Nanobody substitutions at a helical surface of FliT

The target was the flagellar protein FliT from Dechloromonas, possibly a single domain of it. The site was a largely helical surface on which leucines lay among charged and polar side chains.

Target sequence: MQTDSVLSEIDHLTLKMRDLARSEDWDALTLLENARRTLLVKIDAKAVRAPNNQALVQKIVSNNETIMHLAQNRKEDIGLLLGAFGGPNTEN

Starting nanobody (VHH) sequence: QVQLQESGGGLVQAGGSLRLSCVASGRITDGDLMVWFRQAPGKERKFVAAIYKSVTKYAESVKGRFTISRDNAKNTVHLQMNSLKPEDTAVYYCHSAVIYGDDSYWGKGTQVTVSS

The predicted pose of the binder on its target:
């Protein structure tokens, strides 16, 4: 319930961050990353793994990977860790 | 659908202050990303300041001199500009990006000219 609205906000922030990365608006992206980070600390790993949230979680992870690739191509040093969303394939 | 209108620009001597306003025709909320950009003639657009909820970020060149704020009751974002320098001369643009949607909007800009 509370977790669903937090995941939805994380998804919307991540999507907007991707759009900002595509337009190379890195300062605005960093502001949104800071806001998203505060939400990420509220998310329980059990909620992230709940079946009803799997599509949303996959969307968040996929968009975050896109942002990471865009930032690396432009040599931007932006922390994009997702914490509890991380599985074996997203560790580094 | 949302229109943004900047105001408060003008000619000011170095060391002076100006307060820019950006009024939205529709409701803006804490869930909207609001950004000030500036563009000098012949230069690319540059980030100045942004606000989302209570979080702010400033370009390094304006930190300590400029302050962004939002008044949701008046659908307005402000940029208080102190200790102005000639290099702050530019057209200043207000930009809104809706987080819970794909919409984004730009104002038409307001000229700021800082004379030495």

Residues were numbered sequentially along each chain, not by an antibody scheme. All structures were predicted, and every effect came from comparing modelled interfaces rather than from measurement. Each variant was compared with the reference, the best design up to that point, which was initially the starting nanobody.

Variant 1. Gly101Leu replaced a CDR3 glycine that only grazed target Lys16. Relative to the reference, it was predicted to weaken the interaction. The leucine found no lasting contact, so it may have added bulk and restricted the loop without any return.

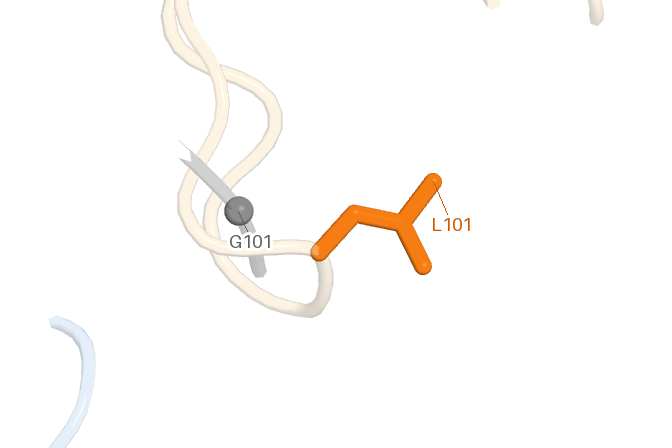
Gly101Leu, with no target residue near enough to draw; close-ups show old side chains in gray, new ones in orange and target residues in blue. Only one of the repeated predictions is pictured each time, with dashes for its possible hydrogen bonds; the description keeps to bonds found in a majority of the models.

Variant 2. Val98Pro altered a CDR3 residue at the fringe of target Lys16. In the computational screen, it was predicted to strengthen binding, and the variant became the reference. The backbone at position 98 now formed a hydrogen bond with Lys16. Proline limits backbone rotation and may have held the loop in a suitable shape.

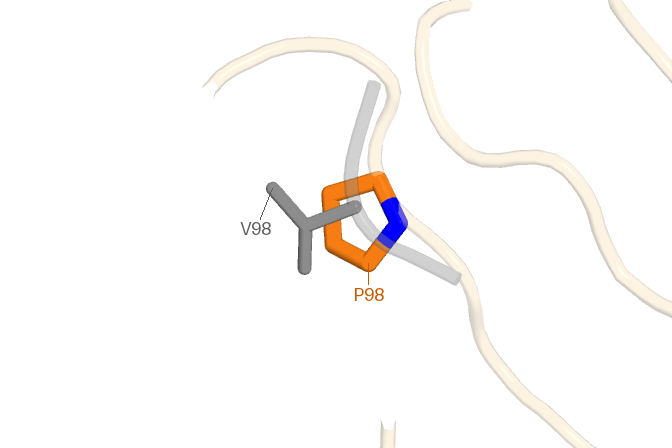
Val98Pro, with no target residue near enough to draw.

Variant 3. Leu33Asp changed a CDR1 leucine that lay against target Leu32. The computed outcome for target engagement was a large loss. The model could no longer place the nanobody reliably. A carboxylate is costly to bury against a leucine, which probably explained the result.

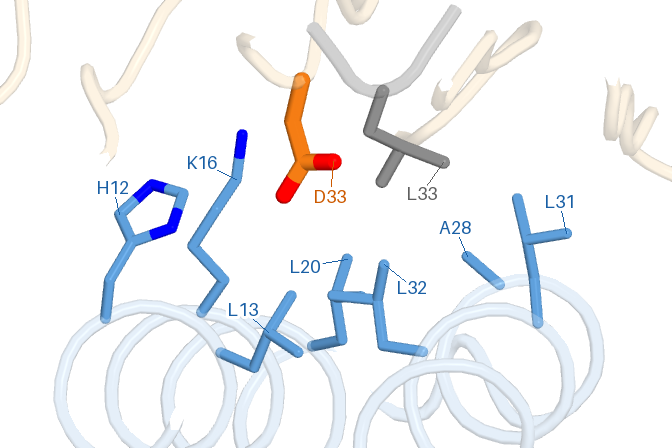
Leu33Asp with target His12, Leu13, Lys16, Leu20, Ala28, Leu31 and Leu32.

Variant 4. Ile51Leu exchanged a CDR2 residue that only brushed target Leu31. The modelled interaction was neither appreciably stronger nor weaker, and Ile51 was kept. Leucine made the same marginal contact, as might be expected of a similar side chain with little part in the interface.

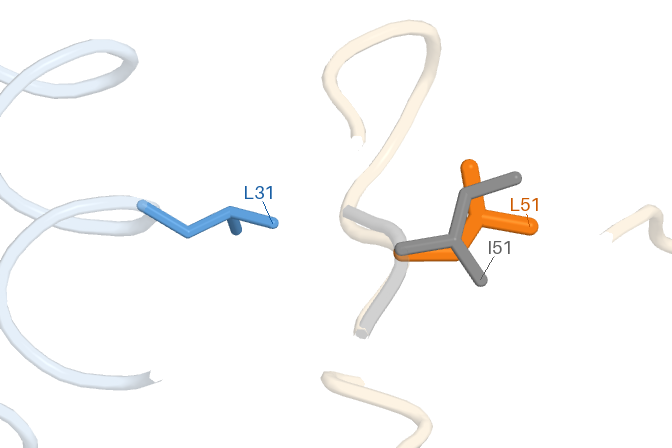
Ile51Leu with target Leu31.

Variant 5. Ile99Thr replaced a CDR3 isoleucine that rested on target His12 and Leu13. The substitution was predicted to weaken binding. Threonine kept the His12 contact but lost Leu13, suggesting that a smaller, more polar side chain covered this hydrophobic spot poorly.

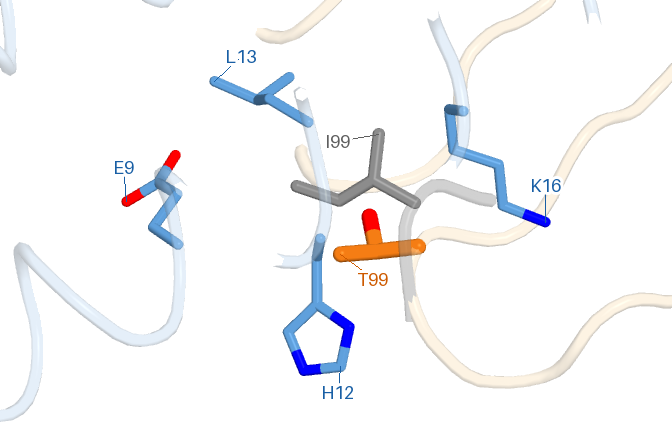
Ile99Thr with target Glu9, His12, Leu13 and Lys16.

Variant 6. Tyr52Phe + Lys57Gly + Ile99Val changed CDR2 and CDR3 together. Tyr52 had hydrogen-bonded to target Glu9 and packed against Leu13, Leu31, Leu32 and Ala35. Lys57 had lain along target Asp27, Thr30 and Leu31, forming a salt bridge with Asp27, while Ile99 had touched His12 and Leu13. The predicted result was a large loss of engagement. Phe52 and Val99 preserved the packing, but the Glu9 hydrogen bond disappeared and Gly57 kept only a faint contact with Leu31. Removing the lysine side chain was a plausible cause, although it was not tested alone.

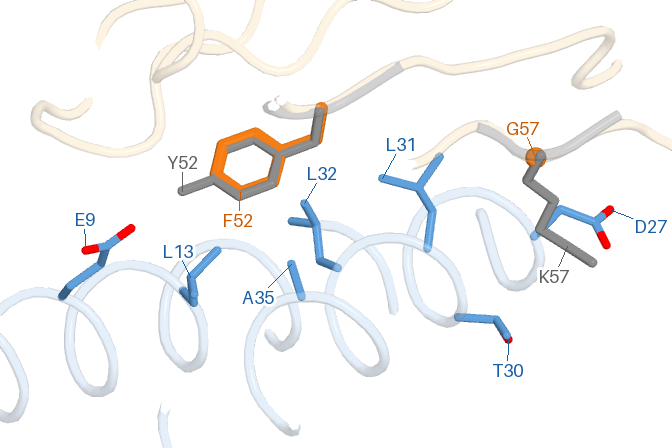
Tyr52Phe and Lys57Gly with target Glu9, Leu13, Asp27, Thr30, Leu31, Leu32 and Ala35.

Variant 7. Ile99Met put a longer, unbranched side chain in place of the isoleucine on target His12 and Leu13. Relative to the reference, it made the predicted interaction weaker. Methionine touched His12 and Glu9 but, like threonine, missed Leu13. Shape therefore appeared to matter as well as hydrophobicity.

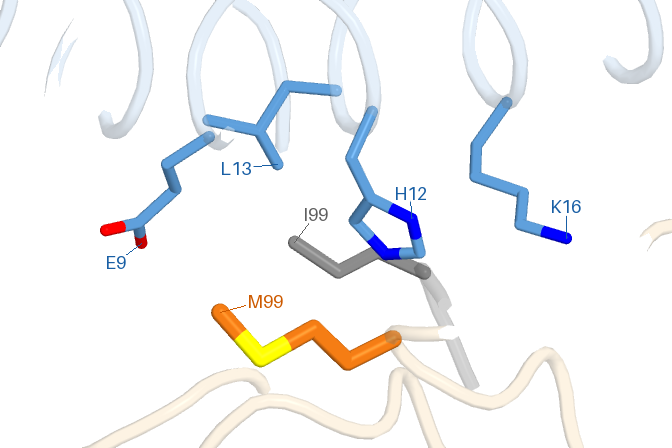
Ile99Met with target Glu9, His12, Leu13 and Lys16.

Variant 8. Tyr52Gln removed the ring that sat on target Leu13, Leu31, Leu32 and Ala35 and carried the hydroxyl bonded to Glu9. It was predicted to weaken binding severely. No dependable binding arrangement emerged. Glutamine can form hydrogen bonds, but it probably could not replace a broad ring on this nonpolar patch.

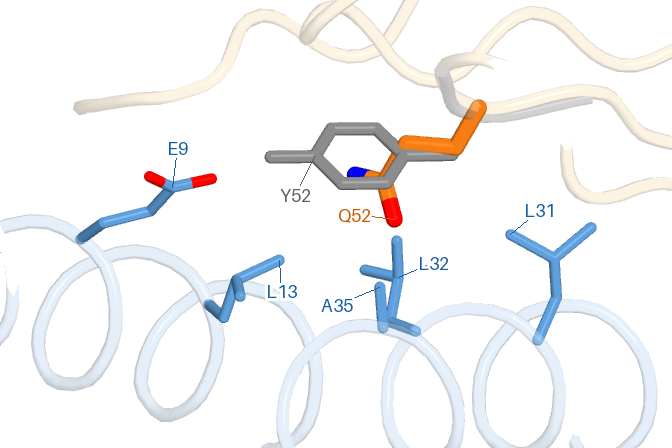
Tyr52Gln, overlaid on the reference pose, with target Glu9, Leu13, Leu31, Leu32 and Ala35.

Variant 9. Tyr52Phe + Ile99Leu + Tyr100Leu altered the tyrosine spanning target Glu9 and the leucine patch, the isoleucine on His12 and Leu13, and a CDR3 tyrosine on His12. The modelled outcome was a large loss. The new side chains kept their packing partners, but the Glu9 hydrogen bond was gone. Nanobody Gly101 gained a backbone hydrogen bond to target Lys16, while nanobody Asp102 came close to the like-charged target Asp19. Repulsion or a poorer CDR3 fit may have contributed, but no single substitution could be blamed.

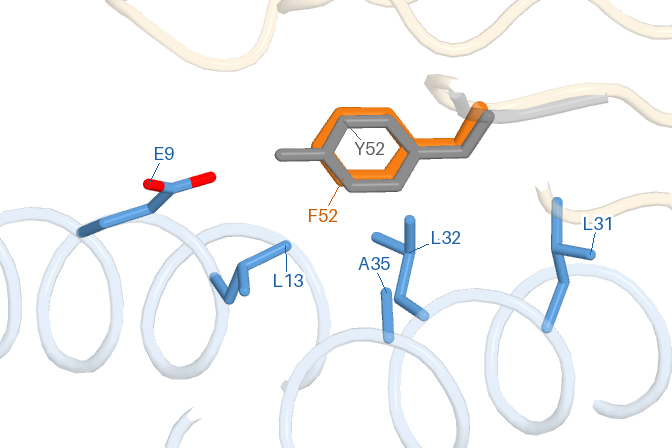
Tyr52Phe with target Glu9, Leu13, Leu31, Leu32 and Ala35.

Variant 10. Val55Phe enlarged a CDR2 residue that scarcely reached target Leu31 and Asn34. It made the predicted interaction stronger and was carried forward with Pro98. The ring lay against target Leu31, Asn34, Ala35 and Thr38, apparently covering a stretch of helix that valine was too short to use.

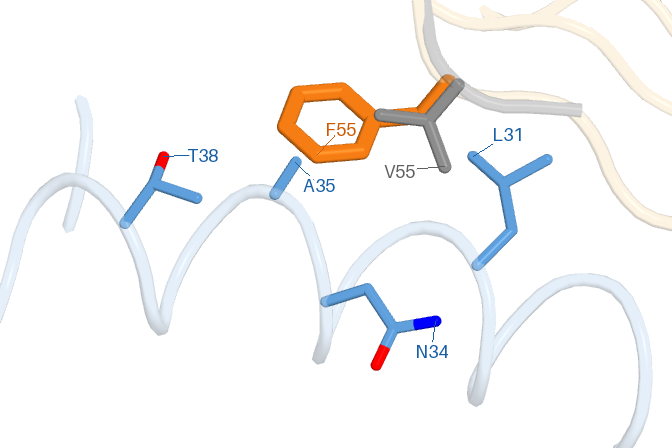
Val55Phe with target Leu31, Asn34, Ala35 and Thr38.

Variant 11. Gly101Ser added a small polar side chain where glycine had no persistent target contact. It was predicted to leave binding essentially unchanged and was not adopted at this step. Ser101 formed a backbone hydrogen bond to target Lys16, without evident benefit. The position seemed to accept a small residue more readily than leucine.

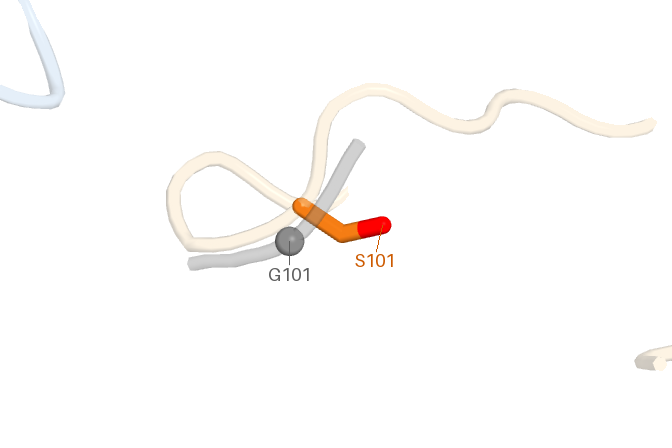
Gly101Ser, with no target residue near enough to draw.

Variant 12. Tyr52Arg introduced a positive charge in place of the tyrosine that bonded to target Glu9 and covered Leu13, Leu31, Leu32 and Ala35. The computed outcome was a large loss of engagement. As with glutamine, the placement of the nanobody became uncertain. Any attraction to Glu9 apparently failed to offset putting a charge on the hydrophobic patch.

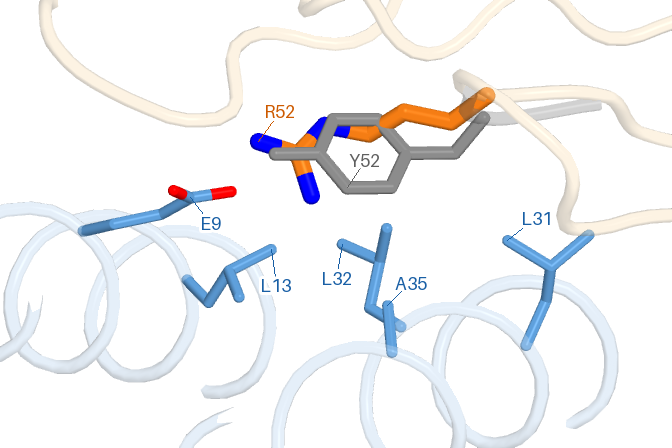
Tyr52Arg, overlaid on the reference pose, with target Glu9, Leu13, Leu31, Leu32 and Ala35.

Variant 13. Leu33Ile + Phe55Ile + Lys57His replaced the leucine on target Leu32, the ring extending from Leu31 to Thr38, and the lysine salt-bridged to Asp27. Relative to the reference, the modelled interaction was much weaker. Ile33 still touched Leu32, but Ile55 fell short of Thr38, and His57 kept its packing while trading the salt bridge for a hydrogen bond. Reduced coverage and lost charge pairing may both have mattered, but their effects were not separated.

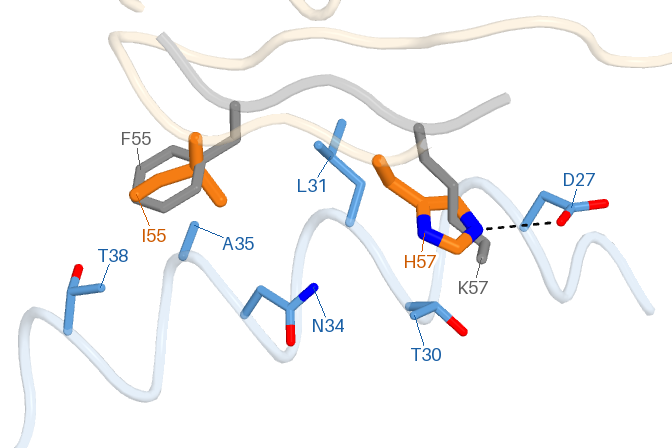
Phe55Ile and Lys57His with target Asp27, Thr30, Leu31, Asn34, Ala35 and Thr38.

Variant 14. Gly31Tyr + Gly101Ser + Asp103Arg changed one CDR1 and two CDR3 residues, none in steady contact with the target. The combination was predicted to strengthen binding, and all three substitutions entered the reference. Tyr31 packed against target Glu9, Ser101 made its backbone hydrogen bond to Lys16, and Arg103 grazed Lys16. Since Gly101Ser alone had been neutral, the gain may have come from the new ring, the charge reversal or their joint action with the serine.

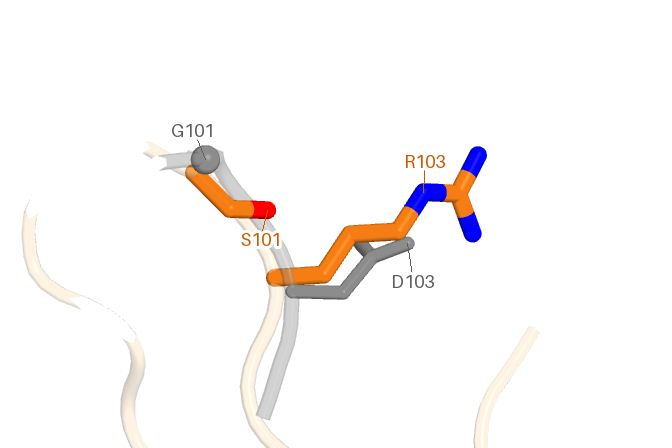
Gly101Ser and Asp103Arg, with no target residue near enough to draw.

Variant 15. Arg103Ile removed the arginine that lightly touched target Lys16. The predicted outcome was no real change, and Arg103 stayed. Isoleucine made no lasting contact, which suggested that the preceding gain did not require a positive charge here.

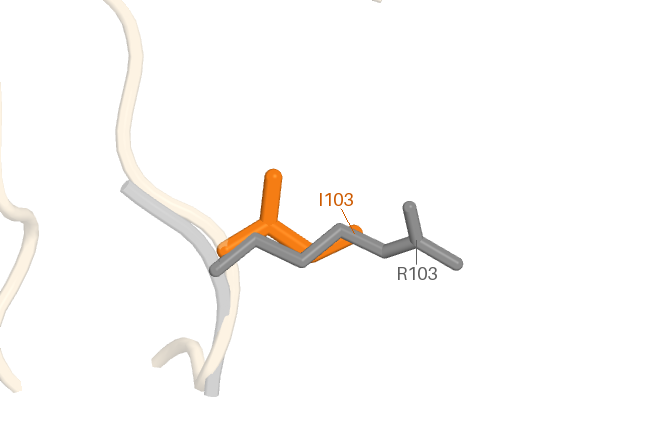
Arg103Ile, with no target residue near enough to draw.

Variant 16. Phe55Trp + Ile99Leu + Tyr100Asn altered the ring on target Leu31, Asn34, Ala35 and Thr38, along with two CDR3 residues on target His12. In this reference, Ile99 also touched target Leu13 and Lys16 and made a backbone hydrogen bond to His12. The substitutions made the predicted interaction weaker. Trp55 lost Thr38, Leu99 added Leu32 but lost the hydrogen bond, and Asn100 disengaged. The pose also shifted: nanobody Leu33 gained target Ala28 and Leu31, and nanobody Val35 gained Leu31, while nanobody Phe47 left Asp27 and Ala28 and Tyr52 left Leu32. The new contacts apparently did not repay those lost, though the responsible substitution remained unknown.

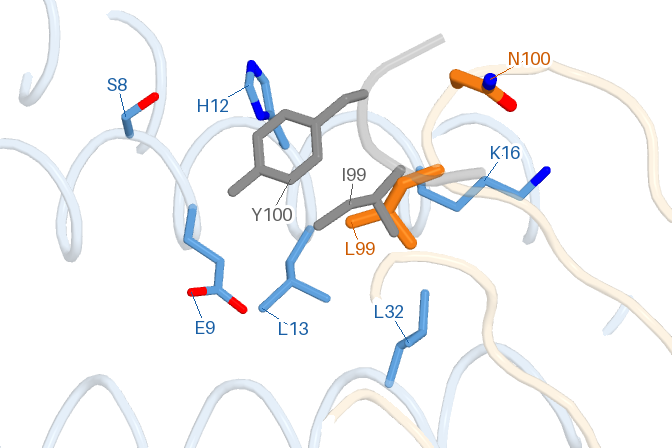
Ile99Leu and Tyr100Asn with target Ser8, Glu9, His12, Leu13, Lys16 and Leu32.

Variant 17. Tyr52Phe removed only the hydroxyl from the residue that bonded to target Glu9 and now rested on Leu13, Leu32 and Ala35. It was predicted to leave binding about the same, and Tyr52 was retained. Phenylalanine lost the hydrogen bond but kept the packing and also touched target Leu31. The ring thus appeared to be the essential feature. The losses in variants 6 and 9 probably involved their other substitutions, although those variants had an earlier reference.

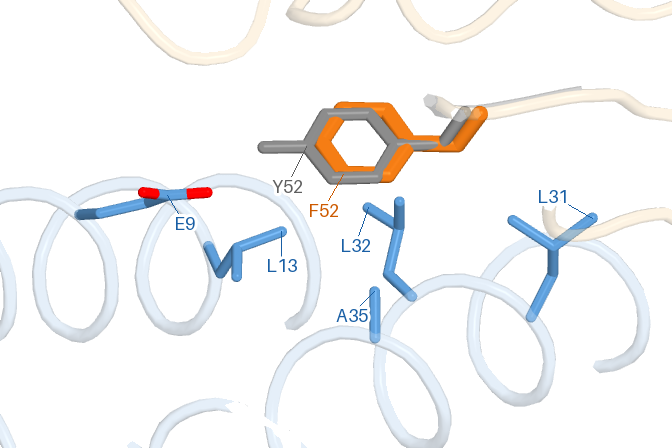
Tyr52Phe with target Glu9, Leu13, Leu31, Leu32 and Ala35.

The best design overall was variant 14, carrying Gly31Tyr + Val55Phe + Val98Pro + Gly101Ser + Asp103Arg. Its interface was modelled with confidence, and it was predicted to bind far better than the starting nanobody.

Final sequence: QVQLQESGGGLVQAGGSLRLSCVASGRITDYDLMVWFRQAPGKERKFVAAIYKSFTKYAESVKGRFTISRDNAKNTVHLQMNSLKPEDTAVYYCHSAPIYSDRSYWGKGTQVTVSS

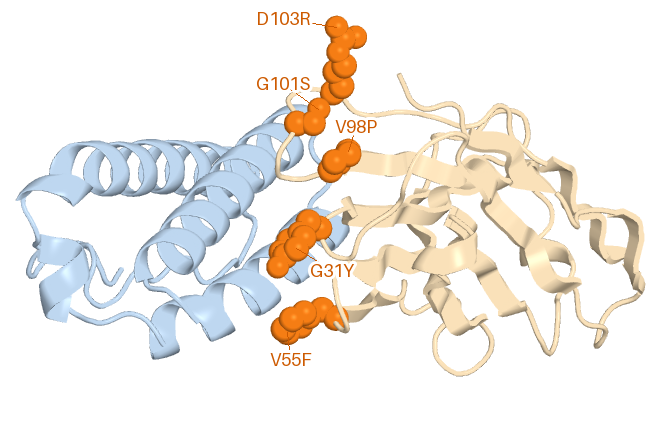
The final complex, with the target in pale blue, the nanobody in pale orange and side chains that differ from the start as orange spheres.

Overall, the predictions favored close nonpolar coverage of target Leu13, Leu31, Leu32 and Ala35. On the nanobody, this meant tyrosine or phenylalanine at 52, leucine at 33, phenylalanine at 55 to reach target Thr38, and isoleucine at 99 to span target His12 and Leu13. Proline was favored at 98, in a CDR3 whose backbone hydrogen-bonded to target His12 and Lys16.

Around this core, nanobody Tyr31 and Lys53 met target Glu9, Tyr100 rested on His12, and Phe47 and Lys57 lay against Asp27. None was varied alone, so their individual worth remained uncertain, and the Lys57 salt bridge was absent from the final model. Positions 51 and 103 tolerated the single substitutions tried.

The predictions argued most strongly against aspartate at 33 and glutamine or arginine at 52, all of which put polar or charged groups on the target's leucines. They also disfavored threonine or methionine at 99 and leucine at 101, where glycine or serine sufficed.